The target is a STAS domain-containing protein from Aliamphritea, possibly a single domain of it. Its site spans strands, loops and helices, and mixes acidic side chains with aromatic ones.

Target sequence: MAPFSCKPEAPDTLLLSGDLIFATAEHARQVTEARLAERTGRVVMDFSEISRVDSSALAFWLSCQRLAERNSLSLEAYNFPDEMVQMAELVGLSSSRIWK

The starting binder was an antibody Fv: VH: EVQLQQSGPELVKPGASVKISCKASGYIFTFYNMNWMKQSPEKSLEWIGEIVPILESTTDNQKFKAKATLTVDKSSSTAYMQLKSLTSEDSAVYYCARWSFHYWGQGTSVTVSS VL: DIVLTQSPASLAVSLGQRATISCRASESFNEERTGKKQWYQQKPGQPPKVLIYAISNLQSGVPARFSGSGSGTDFSLNIHPVEEDDIAMYFCQQRLSRISTFGGGTKLEIK

Co-folded model of the target and the binder:
Amino acid sequence: MAPFSCKPEAPDTLLLSGDLIFATAEHARQVTEARLAERTGRVVMDFSEISRVDSSALAFWLSCQRLAERNSLSLEAYNFPDEMVQMAELVGLSSSRIWK
Amino acid sequence: EVQLQQSGPELVKPGASVKISCKASGYIFTFYNMNWMKQSPEKSLEWIGEIVPILESTTDNQKFKAKATLTVDKSSSTAYMQLKSLTSEDSAVYYCARWSFHYWGQGTSVTVSS
Amino acid sequence: DIVLTQSPASLAVSLGQRATISCRASESFNEERTGKKQWYQQKPGQPPKVLIYAISNLQSGVPARFSGSGSGTDFSLNIHPVEEDDIAMYFCQQRLSRISTFGGGTKLEIK
Repeated sequence: MAPFSCKPEAPDTLLLSGDLIFATAEHARQVTEARLAERTGRVVMDFSEISRVDSSALAFWLSCQRLAERNSLSLEAYNFPDEMVQMAELVGLSSSRIWK
Repeated sequence: EVQLQQSGPELVKPGASVKISCKASGYIFTFYNMNWMKQSPEKSLEWIGEIVPILESTTDNQKFKAKATLTVDKSSSTAYMQLKSLTSEDSAVYYCARWSFHYWGQGTSVTVSS
Repeated sequence: DIVLTQSPASLAVSLGQRATISCRASESFNEERTGKKQWYQQKPGQPPKVLIYAISNLQSGVPARFSGSGSGTDFSLNIHPVEEDDIAMYFCQQRLSRISTFGGGTKLEIK
């Protein structure tokens, strides 16, 4: 199991790394929401260092979006694991605003 | 579905420049980094660098920093690599690949001959 | 600089036997957190194709006779049983701190 971390990489970018699975999801949510709460304007989350995902990754992303809406952040992300995109499609979350 | 279509073969003289394109389709272009690789005639693969379309920022292999410039055009979903000051050592097949390397372009052959 | 040492450079294996290809990274910060490790197959005139991602996960559509293992700086690709369709070049790869590095390649042949 790879520990989750969320670290600043550039002014607008948060780099996610480690596993984003049931066992790590609560920690991942707490750490990431703390990072988002410090910010205003635009935030871009980079998933490129995420190793493993399960359905907890979708819940994680939705929680981040909910916080961003509350705080009026422009939240975007890139390098979603293919498995995460596939799970979103299976539950009817197509290429919509949810992935912006 | 996901496709990366690269520009055609280039036959050029030493000292020239070439710009290779990689047109992406079947996904949202800004969702994934684009990577570029060189494959020499000896078959070794070398990573040249990556560009983050949403930020238009790059991470370059130091070896290629003076040789290659990576850009994107988000409106046409196209990534570009410009190679300058070409020599015979630059003769290779060049690939674009989307993170995390599950999708590759077909390759662009660059031949530098005098 | 990160160096990815792949061995052997050439491997000849009888049909039905086992082929093992090894890859060693000069640097890996944490076994699972700091990088991605993948294996590729490349046939002549084609781009590389992912076989194994994240050390040991089999890519969809890849035969179960391919497997990956390893931890830390050392990881390997195993092919058992070797079939004629497996004649190809094989590459390992690691991404660490946004830098991608490929191994030197292994040519697999049937003897």

All structures and outcomes here were computed, not measured. Binder residues carry H: (heavy) or L: (light), target residues have no prefix, and numbering is sequential along each chain.

At the start, H:F31, H:Y32 and H:N33 of CDR-H1 gripped the loop at N79 and F80, with H:F31 also resting on W99. H:I54 lay against Y78, and H:W99 against S48 and N79. Salt bridges joined H:R98 to D82, L:R95 to E49, and L:R98 to E9 and D46.

Trial 1 put H:Y32->S and H:I54->T on the binder; predicted affinity fell sharply relative to the start. The tyrosine had covered N79 and F80 and hydrogen-bonded to the F80 backbone. Smaller polar residues probably gave up packing there and at Y78, but the variant could not be placed reliably on the target.

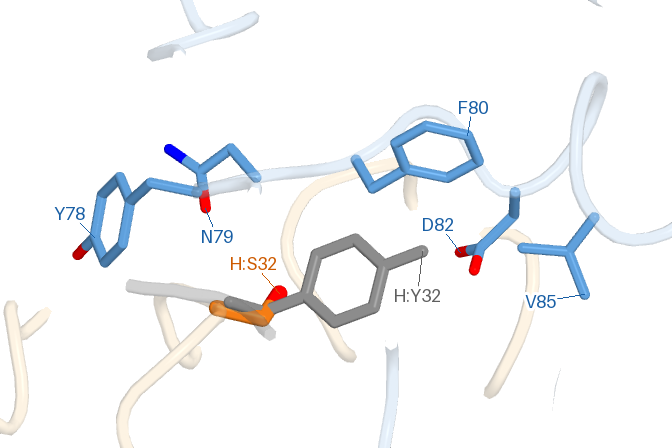
H:Y32->S near N79 and F80, with the old side chain gray, the new one orange and target residues blue. Dashes in these pictures mark polar contacts in a single prediction; the description keeps to bonds found in a majority of the models.

In trial 2, after H:Y32->E and H:N33->I, modelled binding deteriorated greatly. No dependable arrangement of the complex emerged. The edits removed both the ring over F80 and the amide that bonded to N79, plausibly undoing the grip on that loop.

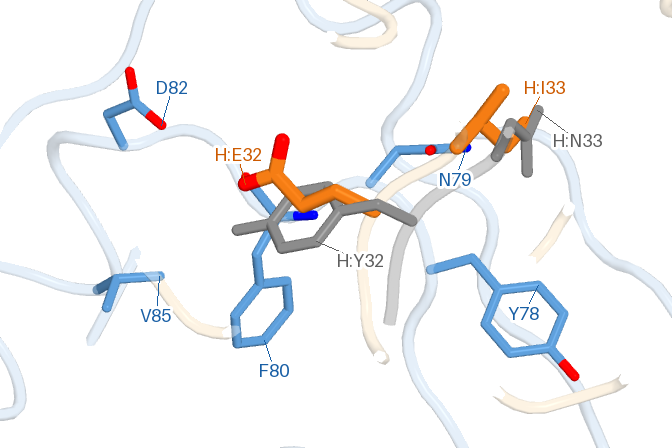
H:Y32->E and H:N33->I beside Y78, N79, F80 and D82.

With H:R98->V and L:R33->D in trial 3, the complex was predicted to be far looser. Valine gave up the D82 salt bridge, while aspartate put a negative charge near D19, where the arginine had made no lasting contact. The binder shifted, and H:W99 left S48 and N79. Either charge change could have been responsible.

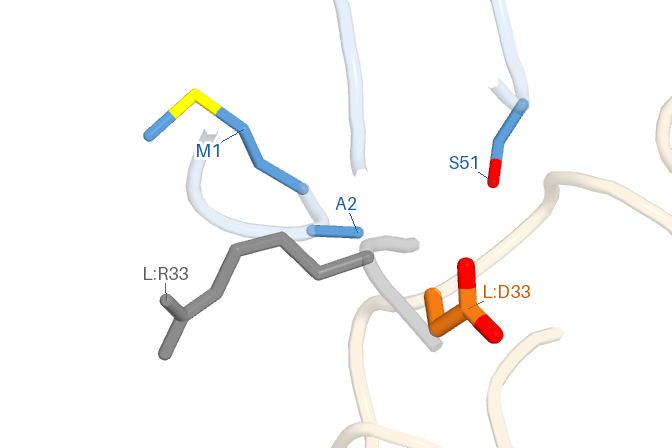
L:R33->D near M1, A2 and S51, with the old binder superposed on the new pose.

For the binder carrying H:Y32->E and H:I54->S in trial 4, computed association was disfavored relative to the current lead, still the start. Serine kept contact with Y78, but glutamate only grazed N79 and F80, and L:R95 lost E49. New hydrogen bonds from H:S100 and H:H102 to D82 apparently did not compensate.

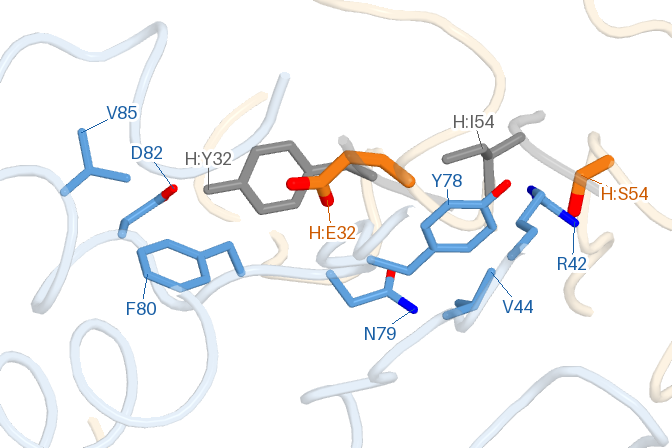
H:Y32->E and H:I54->S with V44, Y78, N79 and F80.

Trial 5 introduced H:F31->W and H:N33->G; predicted affinity roughly matched the current lead, which was retained. Both positions kept their backbone bonds to N79. Tryptophan reached F80 as well as W99, and H:L55 met V44, perhaps offsetting the lost asparagine side chain and the withdrawal of H:Y32 from the loop.

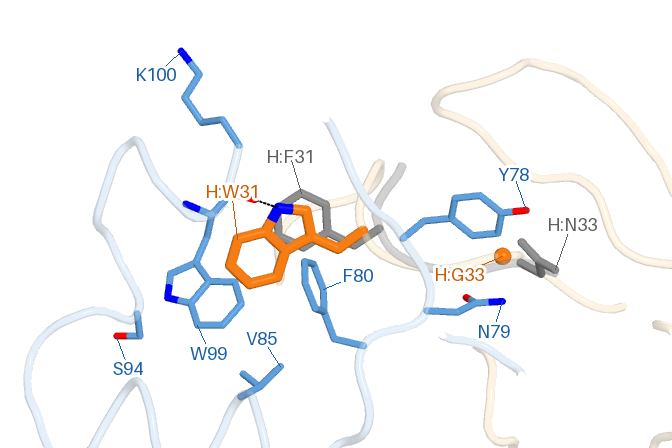
H:F31->W and H:N33->G among Y78, N79, F80 and W99.

After H:F31->L and H:Y32->P in trial 6, predicted binding deteriorated severely. The variant had no trustworthy placement. Proline lacks tyrosine's aromatic ring and constrains the backbone, so it may have distorted the segment that paired with N79, though its effect was not separated from leucine's.

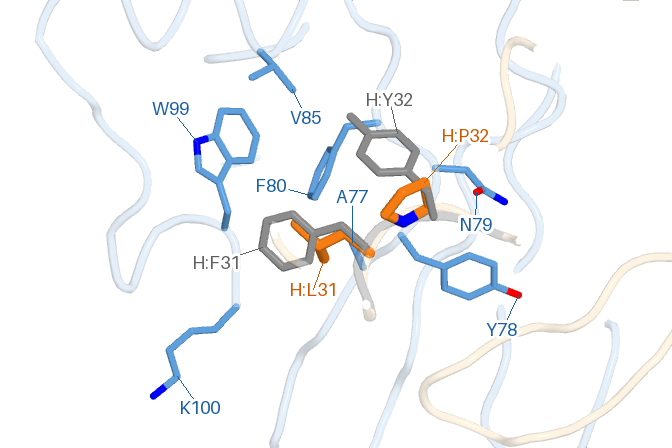
H:F31->L and H:Y32->P near N79, F80 and W99, with the variant superposed on the earlier pose.

The complex bearing H:F31->W and L:R98->M in trial 7 was expected to be much looser. Tryptophan made the same contacts as in trial 5, which points suspicion at the methionine. It merely brushed D46, S48 and E49 and, being neutral, could not replace arginine's salt bridges to E9 and D46.

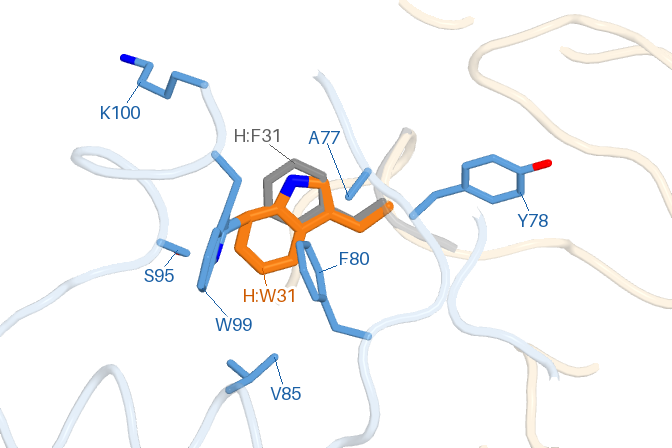
H:F31->W beside Y78, F80 and W99.

With H:L55->M and L:S97->T in trial 8, modelled association was on par with the current lead. Methionine reached V44, and threonine turned a glancing contact with E49 into packing and hydrogen bonding. H:N33 lost its side-chain bond to N79, possibly cancelling those gains. Neither edit was kept.

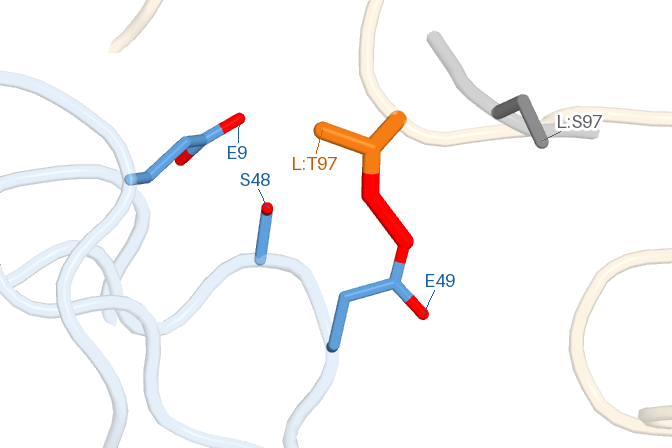
L:S97->T near E9, S48 and E49, with the old binder superposed on the new pose.

Trial 9 made H:E56->D and H:H102->R; predicted affinity increased, and this became the current lead. Histidine had scarcely reached D82, whereas the longer, positive arginine lay against it and formed a salt bridge. H:F31 also gained F80, and H:L55 gained V44 and Y78. The bridge is a plausible cause, although H:D56, out of steady contact like its predecessor, may have helped indirectly.

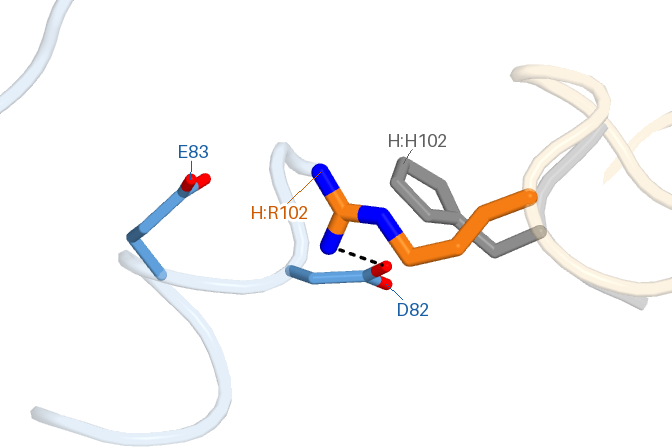
H:H102->R beside D82 and E83.

Following H:F31->L and H:W99->Y in trial 10, computed binding improved, and both edits were carried forward. Leucine preserved the backbone bond to N79 and nestled against F80 and W99, where the previous lead's phenylalanine had packed only against F80. H:Y99 retained tryptophan's contacts with S48 and N79 and added a hydrogen bond to the S48 backbone. Both hydrophobic fit and polar bonding may have contributed.

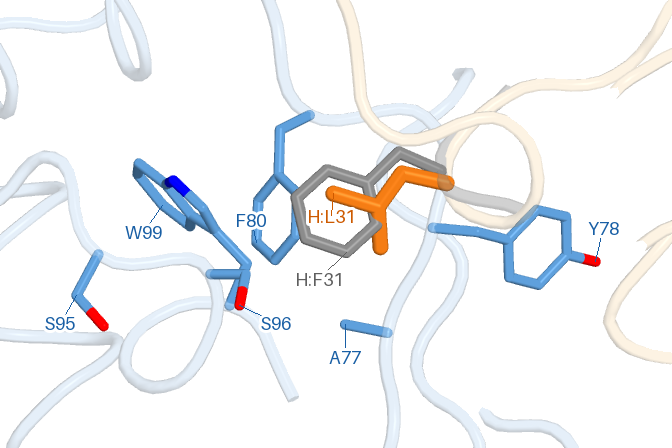
H:F31->L among Y78, F80, S96 and W99.

With H:Y32->W and L:E32->I in trial 11, the complex was predicted to be looser than with the current lead. Tryptophan still bonded to the F80 backbone, but its packing moved from F80 to V85. CDR-H2 lost contacts with R42, V44 and Y78, suggesting that the larger ring disturbed the neighboring fit. The light-chain position had no stable contact before or after.

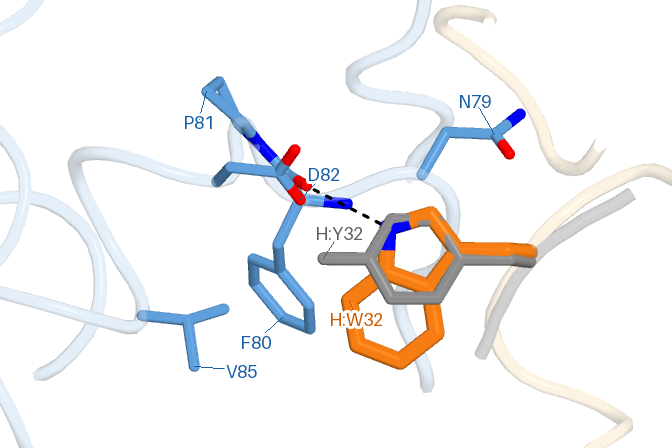
H:Y32->W near N79, F80 and V85.

For the binder carrying H:L31->N and L:E32->S in trial 12, association was strongly disfavored in the prediction. Asparagine kept the backbone bond to N79 but lost F80 and W99, and CDR-H2 contacts loosened too. Since the light-chain position again stayed unengaged, the likelier cause was a polar amide facing an aromatic patch.

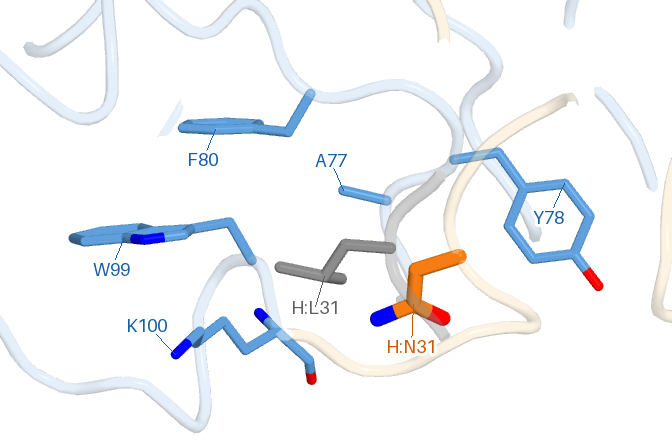
H:L31->N beside Y78, F80 and W99.

Trial 13 combined H:L31->F with H:Y103->N; predicted affinity dropped steeply. Phenylalanine held W99 but not F80, and asparagine lost tyrosine's faint contact with D82. Packing also vanished between H:I28 and S96, H:Y32 and F80, and H:L55 and Y78. This was consistent with leucine fitting better, but the CDR-H3 edit could also have mattered.

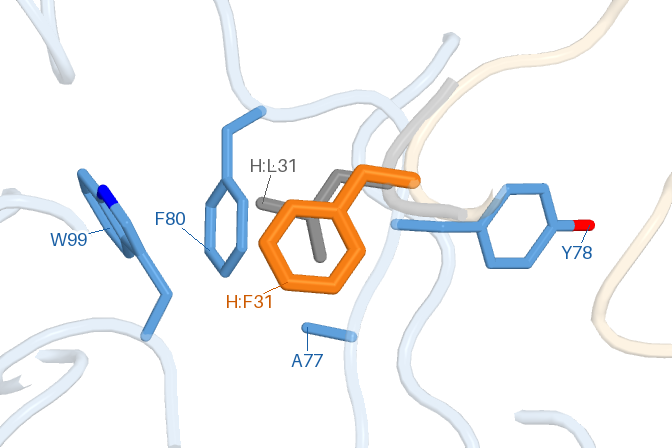
H:L31->F with A77, Y78, F80 and W99.

After H:N33->Y and H:R98->I in trial 14, modelled binding deteriorated drastically. The complex was too uncertain to read new contacts from. Isoleucine could not preserve the D82 salt bridge, and tyrosine may have been too bulky for asparagine's place against Y78 and N79.

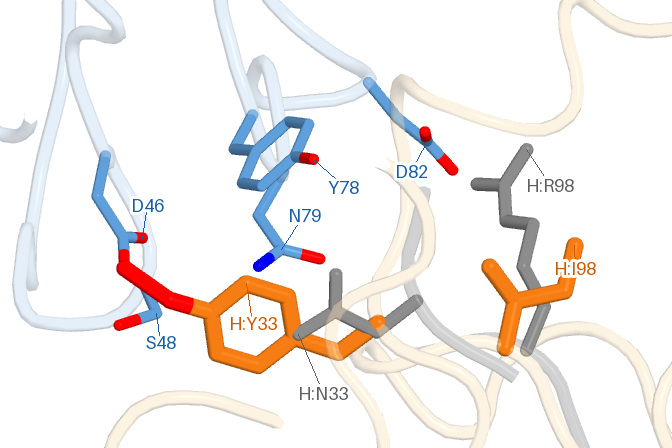
H:N33->Y and H:R98->I near Y78, N79 and D82.

The complex bearing H:P53->V and H:I54->L in trial 15 was expected to be tighter, and this variant became the current lead. The contacts do not explain why. Neither proline nor valine engaged the target steadily, and leucine kept only E76, where isoleucine had also met R42, V44 and Y78. Replacing proline may have let CDR-H2 relax.

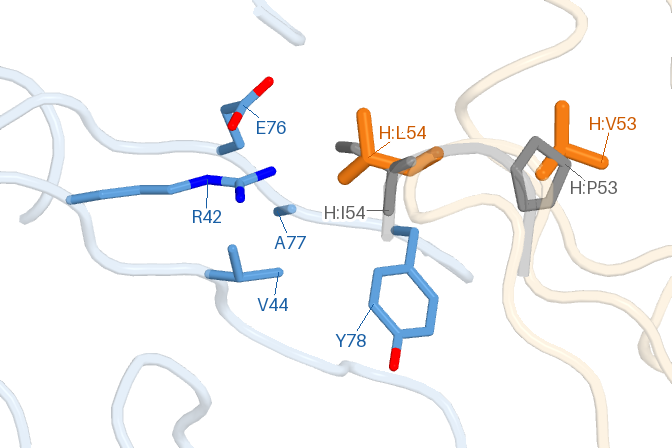
H:P53->V and H:I54->L near R42, V44, E76 and Y78.

With L:R33->K and L:Y53->V in trial 16, predicted association was level with the current lead, and neither edit was adopted. Lysine dropped the salt bridge that L:R33 had by then formed with E49, and valine lost a marginal framework contact with E83. Both interactions therefore seemed dispensable.

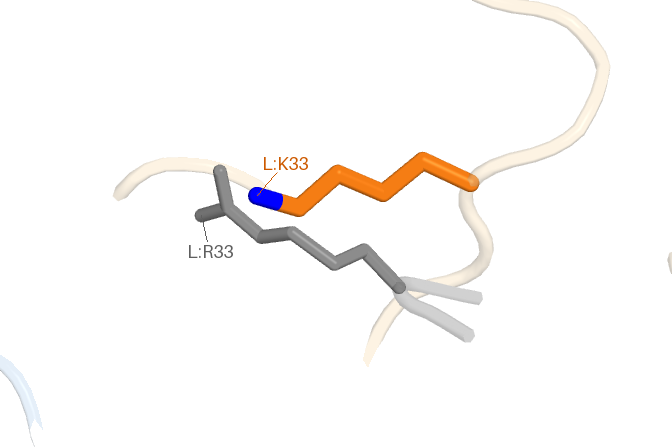
L:R33->K, with the old binder superposed on the new pose and no target residue near enough to draw.

The best design overall came from trial 15: VH: EVQLQQSGPELVKPGASVKISCKASGYIFTLYNMNWMKQSPEKSLEWIGEIVVLLDSTTDNQKFKAKATLTVDKSSSTAYMQLKSLTSEDSAVYYCARYSFRYWGQGTSVTVSS VL: DIVLTQSPASLAVSLGQRATISCRASESFNEERTGKKQWYQQKPGQPPKVLIYAISNLQSGVPARFSGSGSGTDFSLNIHPVEEDDIAMYFCQQRLSRISTFGGGTKLEIK

It carried H:F31->L, H:P53->V, H:I54->L, H:E56->D, H:W99->Y and H:H102->R, with the light chain unchanged. Its interface was modelled with confidence, and its predicted binding was far better than at the start.

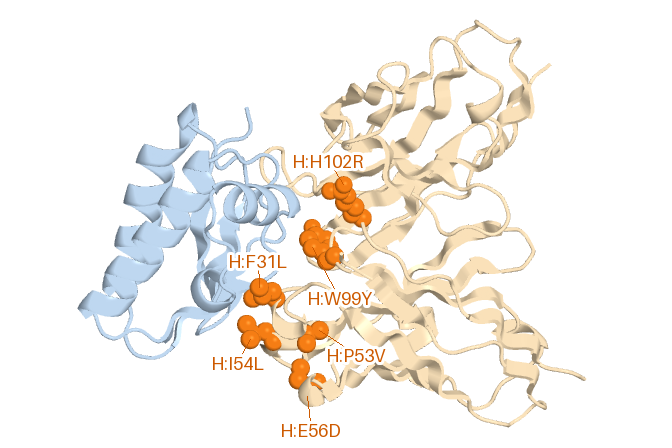
The final complex, with the target pale blue, the binder pale orange and side chains differing from the start as orange spheres.

For this target, the predictions favored a binder that held the N79 and F80 loop through backbone hydrogen bonds and close packing. That meant a hydrophobic side chain at H:31 facing W99, leucine in the best design; tyrosine at H:32; and a compact residue such as asparagine at H:33. Tyrosine at H:99 suited S48, and valine with leucine was favored at H:53 and H:54. The acidic residues called for positive partners: arginine at H:98, and probably H:102, for D82, and at L:98 for E9 and D46.

Because edits came in pairs, these individual preferences remain inferences. The predictions argued against replacing H:Y32, making H:31 polar, enlarging H:33, neutralizing H:R98 or L:R98, and placing an acid near D19. Extra contacts at V44 and E49 brought no clear predicted gain.